# A nanobody against GmhB: side-chain choices at a predicted interface

A phenylalanine on a loop of GmhB, the D-glycero-D-manno-heptose 1,7-bisphosphate phosphatase from Nostocales, rests against the framework of the starting nanobody. The binder's three complementarity-determining regions (CDRs) cover the neighboring strand, loops and helices, where aromatic side chains mix with charges of both signs. All structures and changes in binding described here are computed by a model that assesses predicted interfaces, and none is measured.

Target sequence: MKSLEDAIAEQQYTLELIPQLEAVYFCPDMKGLVVYRVTRNDAVKLADHTPDGEFLEEKFRYRKPGAGMIFRASIDFDIDLTKSWMIGDRDEDEKAAKAAGVNFMPAEIWHMRFTPGMYEIRQATQSQLEFLEGINLN

Starting nanobody, 115 residues: QVQLVESGGGLVQAGGSLRLSCAASGFIVRKQLMYWYRQAPGKEREWVAAIFGGPYPAEYADSVKGRFTISRDNAKNTVYLQMNSLKPEDTAVYYCYVYDNGKYWGQGTQVTVSA

Computed backbone of the complex, before any changes:
């Protein structure tokens, strides 16, 4: 099992490789009660509900399908979740997005954004198509 | 240092209303997930409501949805729980909770709802 320090260093390396990322959030515990935020400058434990937080509803848990990480990010960066998108490839990603009220984009459709017509074949929703059209105009 | 102080509890007849306050110091309420929990005698603490930063709606346990409203006053650094249509089952000690570089619970405020 990776140490906490190893996990933090791995995420800081990811941030160095991808300048467009602002932060990485991760949950090191199986119950979804703990969350860390990593930036290029620091790593901070943002929440720890163990053990008393066993009352925390699944929606607020930091493991998907809980939306806890999404809520923490929205607080930290003043994000309007109704105008934001989450990209994911798993069922629990979409469930977390729904629980948070953020728009969801399947990773498969996101990866096809430069291949005209393919996302119509994949049953993309109208809102997904409109978002993709908007980012291509800018 | 972080401190949470609840107030506003008391004795009320069924169907009545109470407003609880959680005055916070040592952190900024707008920047945190703030929670109300309650504990009835002989039972485990249970979640009641949560309020997030930004313009996002508050969340409620099913047992209180439609009757309780959580809100905050950022200028006073205070979170509120407005409790309407109270039932004897709402009788409990009510606590506010936050994690801010440590776990913090208030002392609690007793709410007693008589038939």
């Amino acid at each position: 099992m990776k140490s906490l320090e190893d996990a933090i260093a791995e995420q800081q390396y990811t941030l160095e490789l991808i300048p467009q990322l602002e932060a990485v959030y991760f949950c090191p515990d199986m119950k979804g009660l703990v969350v860390y935020r990593v930036t290029r400058n620091d790593a901070v434990k943002l929440a720890d509900h163990t053990p008393d937080g066993e009352f925390l509803e699944e929606k607020f848990r930091y493991r998907k399908p809980g939306a806890g990480m999404i809520f923490r990010a929205s607080i930290d960066f003043d994000i309007d979740l109704t105008k934001s998108w989450m990209i994911g490839d798993r069922d629990e990603d979409e469930k977390a997005a729904k629980a948070a009220g953020v728009n969801f984009m399947p990773a498969e459709i996101w990866h096809m954004r430069f291949t005209p017509g393919m996302y119509e074949i994949r049953q993309a929703t109208q809102s997904q198509l409109e978002f993709l059209e908007g980012i291509n105009l800018n | 240092q972080v401190q949470l102080v609840e107030s506003g509890g008391g004795l009320v007849q069924a169907g009545g209303s109470l407003r609880l306050s959680c005055a916070a110091s040592g952190f900024i309420v707008r920047k945190q997930l703030m929670y109300w929990y309650r504990q009835a005698p002989g039972k485990e603490r249970e979640w009641v409501a949560a309020i997030f930063g930004g313009p996002y709606p508050a969340e409620y346990a099913d047992s209180v949805k439609g009757r309780f409203t959580i809100s905050r006053d950022n200028a006073k650094n205070t979170v509120y729980l407005q409790m309407n249509s109270l039932k004897p089952e709402d009788t409990a000690v009510y606590y506010c909770y936050v994690y801010d570089n440590g776990k913090y619970w208030g002392q609690g405020t007793q709410v007693t709802v008589s038939a």

Numbering runs sequentially along each chain and follows no antibody convention. Each round edits the best design so far, called the parent, and is judged against it.

## CDR1 and the target helices

In round 1, modeling Q32->I in the binder's CDR1 destabilizes the complex. The parent's glutamine forms a hydrogen bond with R72, on a target helix, whereas the variant cannot be placed reliably on the target. Isoleucine has no side-chain atom that can accept such a bond, which suggests that the arginine is better served by a polar partner. The edit is dropped.

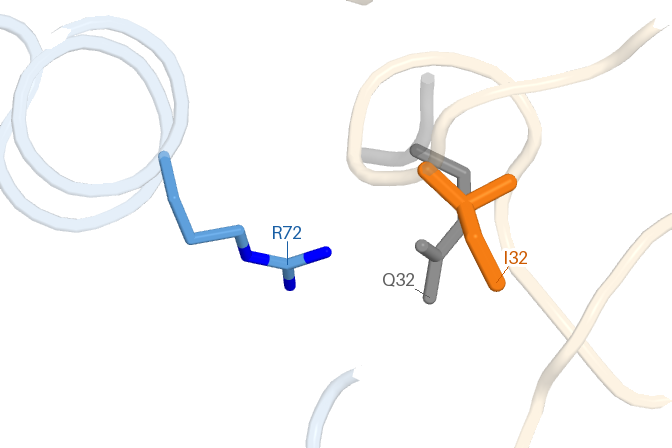
Binder edit Q32->I beside target R72, with the old side chain in gray, the new one in orange and the target residue in blue. In every panel, a dashed line is a polar contact in that particular model; the text goes by what most predictions agree on, which may be fewer bonds.

Round 2 spans all three CDRs with L33->Y, E59->D and Y97->G, and the prediction is a worse binder. In the parent, L33 lies against target R72, E59 forms a salt bridge with target K59 and rests on target F60, and Y97 grazes target D48 and H49. No dependable pose emerges for the variant. A bulkier residue at 33, a shorter acid at 59 or the missing ring at 97 could each be responsible, and none is kept.

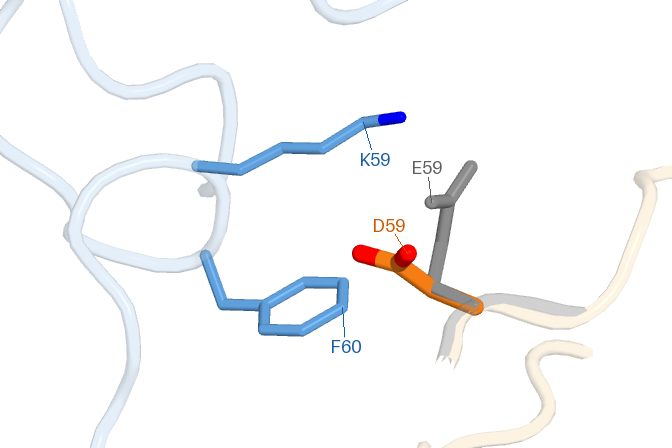
Binder edit E59->D near target K59 and F60, with the variant laid onto the parent's pose.

## CDR2, CDR3 and the aromatic surface

Carrying G53->D, Y97->I and K103->Y, the modeled complex of round 3 appears far less stable than the parent's. Before the edits, binder G53 lies just within reach of target I75, Y97 skims target D48 and H49, and K103 leans on target D48 while hydrogen bonding to the backbone of target T50. The variant's placement is too uncertain to give new contacts. Adding an acid near a hydrophobic residue and removing a positive charge near an aspartate are both plausible costs, as is losing the ring at 97. The parent stands.

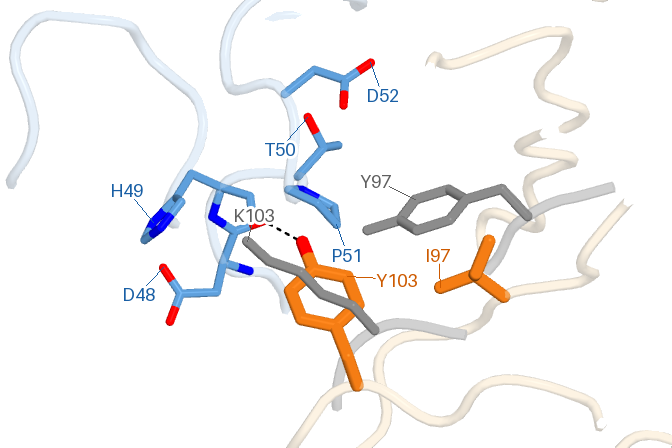
Binder edits K103->Y and Y97->I with target D48, H49, T50, P51 and D52.

In round 4, G53->I, Y97->Q and K103->Y are expected to lower affinity sharply. The same parent contacts are at stake, and again the model settles on no clear arrangement. Exchanging the polar and hydrophobic choices at binder positions 53 and 97 brings no rescue. Both rounds remove a glycine, remove Y97 and introduce K103->Y, so the loss cannot be assigned to any one of these changes. All three edits are discarded.

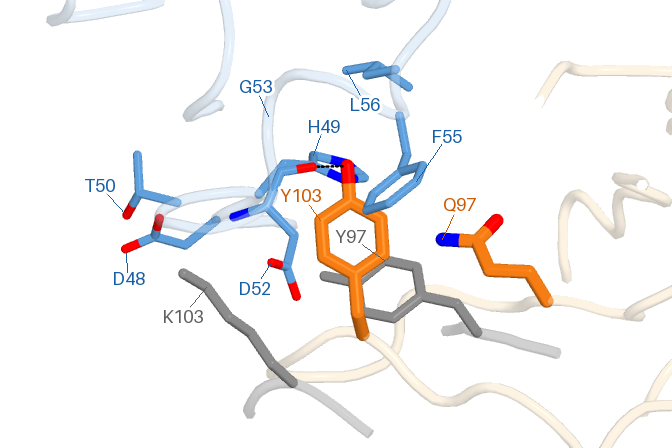
Binder edits K103->Y and Y97->Q among target residues including D48, H49, T50, D52 and F55.

When F52->V, P57->T and A58->T are modeled in CDR2 in round 5, the complex is stabilized. Binder V52 retains the phenylalanine's contacts with target F60 and F71, so a smaller hydrophobic residue can evidently serve here. T57 reaches target F71, where proline had no lasting contact, while position 58 stays off the target. Elsewhere, binder Y37 gains a hydrogen bond to the backbone of target F55, the loop phenylalanine, and binder Y56 loses its packing against target S74 and L81. CDR2 may sit more comfortably on the helices, although this round isolates no single cause. All three edits enter the parent.

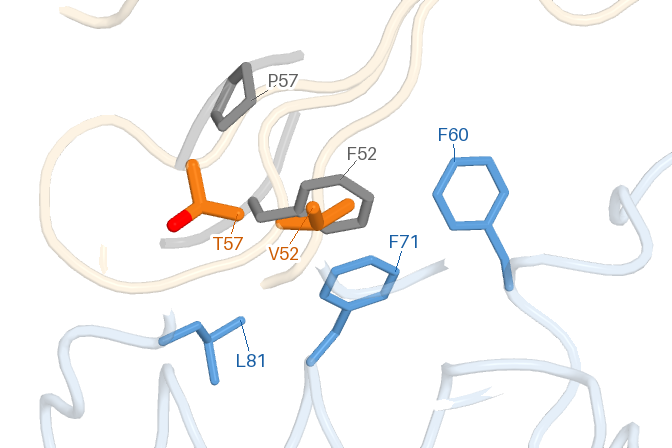
Binder edits F52->V and P57->T with target F60, F71 and L81.

Round 6 alters CDR3 with Y97->S alone, and the model points to a worse binder. In the current parent, Y97 both lies against target H49 and hydrogen bonds to it. Serine keeps a hydroxyl but makes no stable target contact, presumably because it is too short. Binder K103 also loses its packing against target H49, its hydrogen bond to the T50 backbone and its salt bridge with D52, so the tyrosine may help seat nearby residues on this target loop. Y97 is retained.

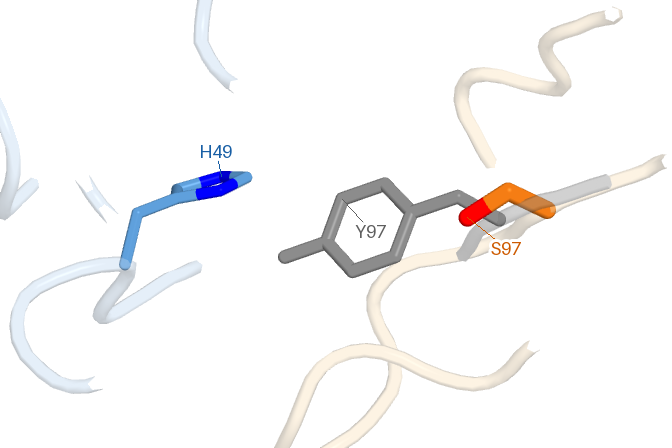
Binder edit Y97->S beside target H49.

With I28->T, V52->E and T57->P, the computed complex of round 7 appears much less stable than the parent's. Binder I28 has no persistent partner in the parent, but V52 meets target F60 and F71, and T57 also meets F71. The variant yields no trustworthy structure of the complex. Burying a carboxylate between phenylalanines is likely to be costly, though the restored proline and the edit at 28 may also contribute. The parent is unchanged.

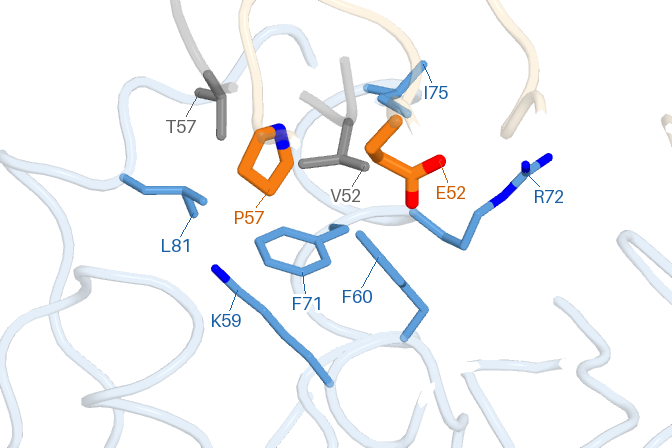
Binder edits V52->E and T57->P with target K59, F60, F71, R72, I75 and L81.

## Charged partners and the histidine loop

In round 8, Q32->E in the binder is expected to raise affinity. The glutamine's hydrogen bond to target R72 becomes a salt bridge. Glutamate has nearly the same size and reach, so the gain probably comes from pairing a negative charge with the arginine, consistent with the poorer showing of isoleucine here. Binder Y97 also gains contact with target F55, while binder R45 leaves that ring and K103 loses its salt bridge with target D52. E32 is carried forward.

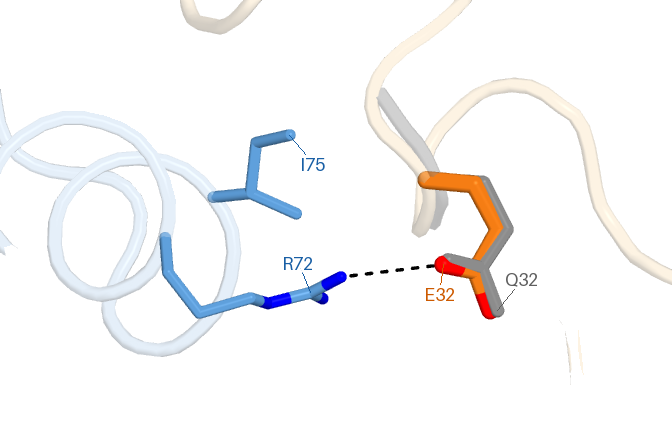
Binder edit Q32->E with target R72 and I75.

When Y97->L is modeled in round 9, the complex is strongly destabilized. The parent's tyrosine hydrogen bonds to target H49 and nestles against both H49 and F55, whereas leucine holds neither. Binder Y35 also loses target L56, Y99 loses target L46, and K103 gives up a hydrogen bond to the target H49 backbone, though it regains the D52 salt bridge. Hydrophobic bulk alone seems a poor substitute for a flat ring with a polar tip, and the edit is rejected.

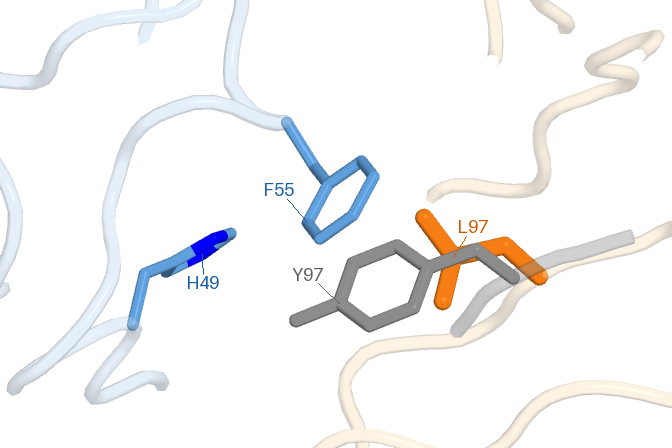
Binder edit Y97->L with target H49 and F55.

Round 10 makes Y97->T at the same position, and the prediction is a much worse binder. Threonine keeps none of the tyrosine's contacts with target H49 and F55, and binder Y99 comes away from L46, A47 and D48 on the target strand. Together, the serine, leucine and threonine variants suggest that this position needs tyrosine's combination of reach, aromatic surface and hydrogen bonding. The contacts do not clearly explain why serine costs less than the others. The parent keeps Y97.

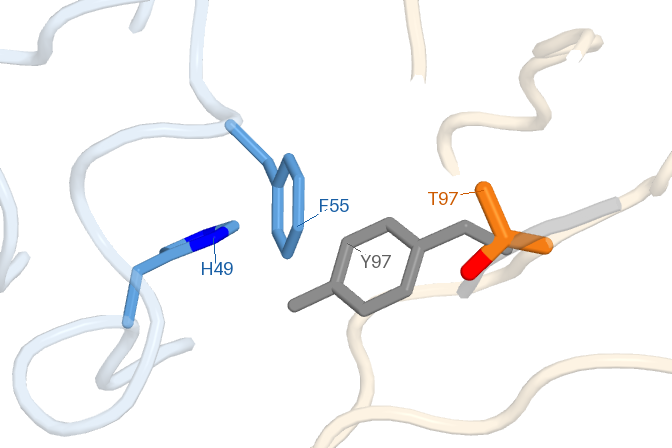
Binder edit Y97->T with target H49 and F55.

Carrying L33->T and P55->R, the modeled complex of round 11 appears more stable than the parent's. Binder L33 lies against target R72 and I75, while the smaller threonine only brushes I75. In CDR2, P55 has no regular partner, but arginine forms a salt bridge with target D78, hydrogen bonds to its backbone and rests against target D80. Binder R30 meanwhile loses its own bridge to D78, V52 shifts from target F60 to I75, and K103 gains a hydrogen bond to the backbone of target P51. A long cation suits this acidic loop and may explain the gain, but the edits are not tested separately. Both join the parent.

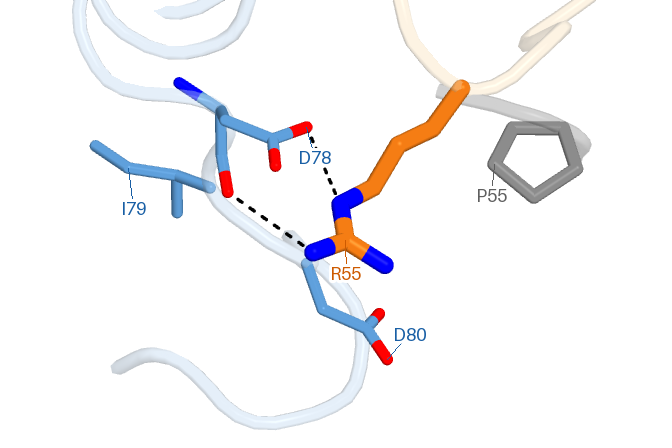
Binder edit P55->R with target D78, I79 and D80.

## The target strand, the helical face and the binder's periphery

In round 12, A50->I, E59->I and Y99->M are expected to reduce affinity greatly. Binder I50 touches target F60 just as alanine does. I59 keeps target F71 but loses F60 and the salt bridge with K59. M99 abandons the tyrosine's contacts along target L46, A47 and D48, lying against H49, L56 and Y62 with a backbone hydrogen bond to H49. CDR3 appears to rearrange: binder D100 gains bonds to target Y62 and R72, while Y97 loses its packing against target H49. The new contacts apparently fail to repay the losses, and the edits are set aside.

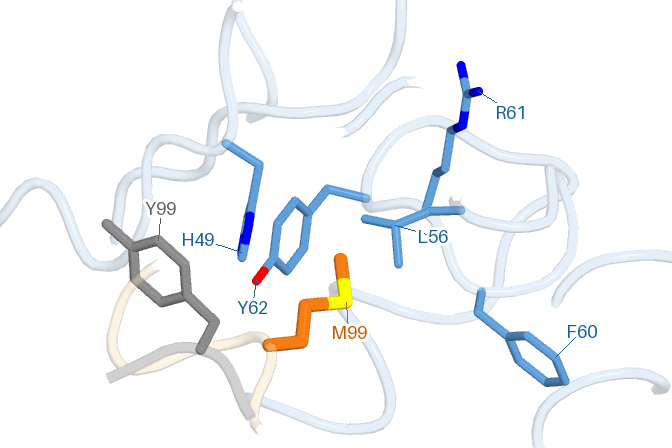
Binder edit Y99->M with target H49, L56, F60, R61 and Y62, the parent being laid onto the new pose.

When T57->P is modeled alone in round 13, the complex is strongly destabilized. Binder T57 by now makes only glancing contact with target F71, and proline makes none that persists, a difference too small to explain the outcome. Proline restricts the backbone and lacks an amide hydrogen, so the cost may lie in the shape of CDR2. This reversal supports a role for P57->T in the gain of round 5, and threonine stays.

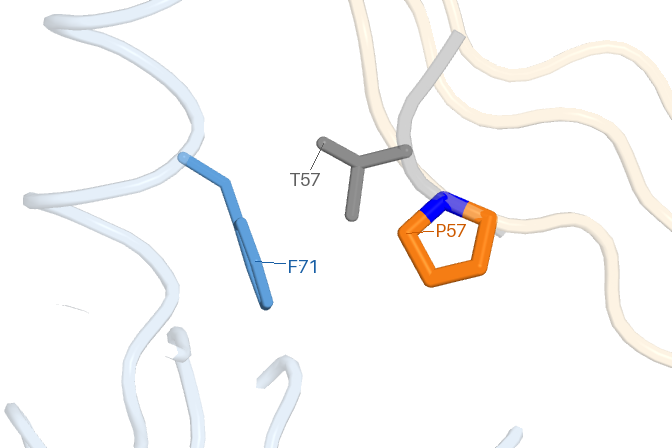
Binder edit T57->P beside target F71.

Round 14 places N101->R in CDR3, and the change is predicted to be about neutral. Neither asparagine nor arginine engages the target consistently. An added charge seems to offer little without a partner, and the parent keeps N101.

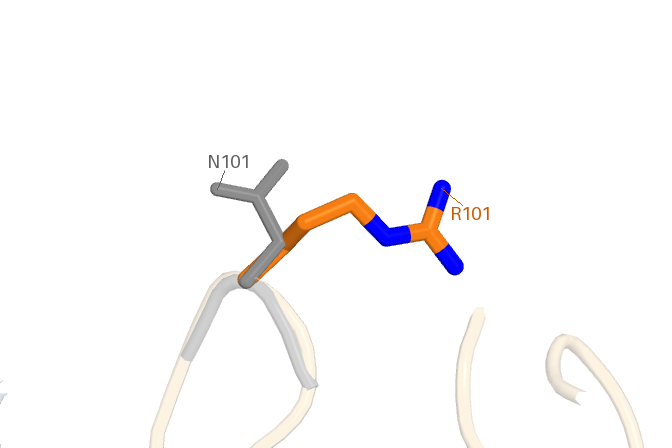
Binder edit N101->R, with no target residue close enough to be drawn.

With T57->P and N101->R together, the computed complex of round 15 appears far less stable than the parent's. Binder R101 again finds no partner. P57 now sits against target F71, which threonine only grazes, so touching that ring is evidently insufficient. Binder R55 loses its hydrogen bond to the target D78 backbone and its contact with D80, and E59 loses target F71, although R30 and Y56 gain bonds to target D78 and I79, respectively. Given the two single edits, proline is the likely cause, perhaps through distortion of CDR2. Neither edit is adopted.

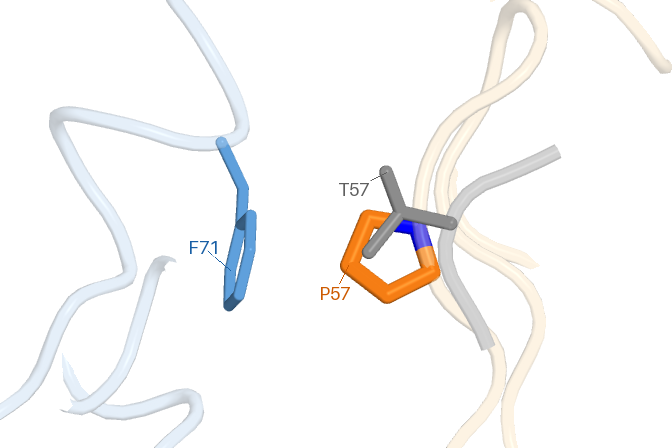
Binder edit T57->P in the round 15 variant, beside target F71.

In round 16, T33->V, E59->L and Y99->R are expected to weaken binding substantially. Binder V33 remains marginal, skimming target F71 as well as I75. L59 preserves the packing against target F60 and F71 but cannot pair with K59. R99 makes only faint contact with target D48 and H49, where tyrosine covers L46 through H49, and forms no salt bridge with the aspartate. As in round 12, the acid at 59 and the ring at 99 disappear together, so their separate contributions remain unknown. The parent is retained.

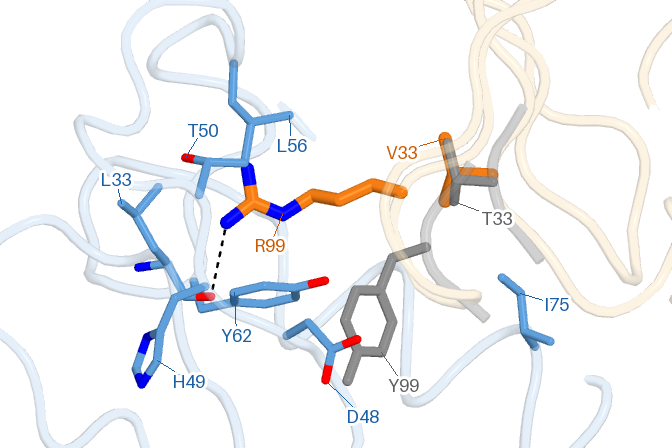
Binder edits Y99->R and T33->V among target residues including D48, H49, L56, Y62 and I75.

When I28->A is modeled in CDR1 in round 17, the complex is essentially unaffected. Neither side chain has a lasting contact with the target, which probably explains why trimming it is tolerated. The edit is not carried forward.

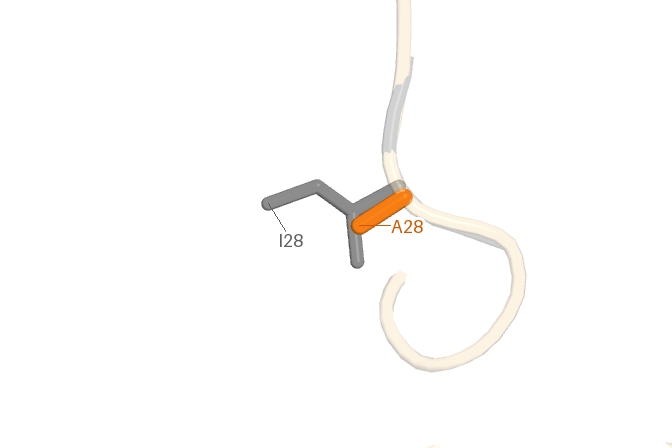
Binder edit I28->A, with no target residue near enough to be drawn.

## The interface as a whole

The best design is the one from round 11, which is predicted to bind far better than the starting nanobody. It carries Q32->E, L33->T, F52->V, P55->R, P57->T and A58->T.

Its sequence: QVQLVESGGGLVQAGGSLRLSCAASGFIVRKETMYWYRQAPGKEREWVAAIVGGRYTTEYADSVKGRFTISRDNAKNTVYLQMNSLKPEDTAVYYCYVYDNGKYWGQGTQVTVSA

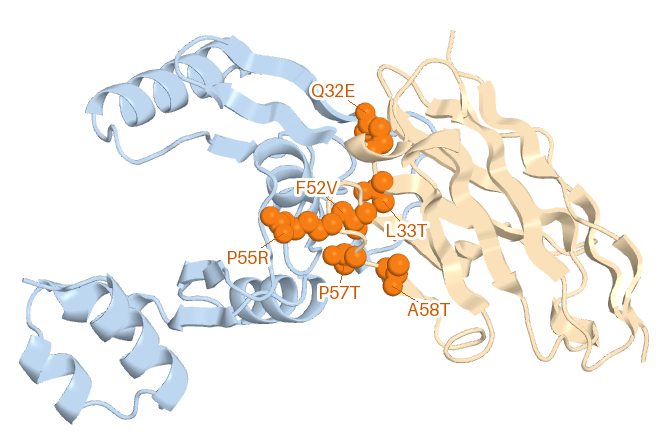
The whole final complex, with the target in pale blue, the binder in pale orange and the side chains that differ from the start as orange spheres.

The predictions favor a binder that meets this site's rings with aromatic and hydrophobic side chains. The clearest case is binder Y97, which engages target H49 and F55 and outperforms every single replacement tried. Binder Y99 covers the target strand, and K103 hydrogen bonds to the adjoining loop backbone, although both are edited only alongside other positions. Binder Y35, Y37, W47 and W105, never edited, line the surface from target F55 to F60. A50 and V52 supply compact hydrophobic contacts with target F60, F71 and I75.

Around these contacts, the predictions favor complementary charges: glutamate at binder position 32 for target R72, arginine at 55 for target D78, and glutamate at 59 for target K59. Only the first is supported by an isolated edit. They also favor threonine over proline at binder position 57, despite its slight contact with the target. The choices they disfavor are that proline, small or aliphatic residues at 97, isoleucine at 32 and, less certainly, an acid at 52 or a side chain in place of G53. Binder positions 28 and 101 tolerate the single edits tried, with no predicted gain in affinity.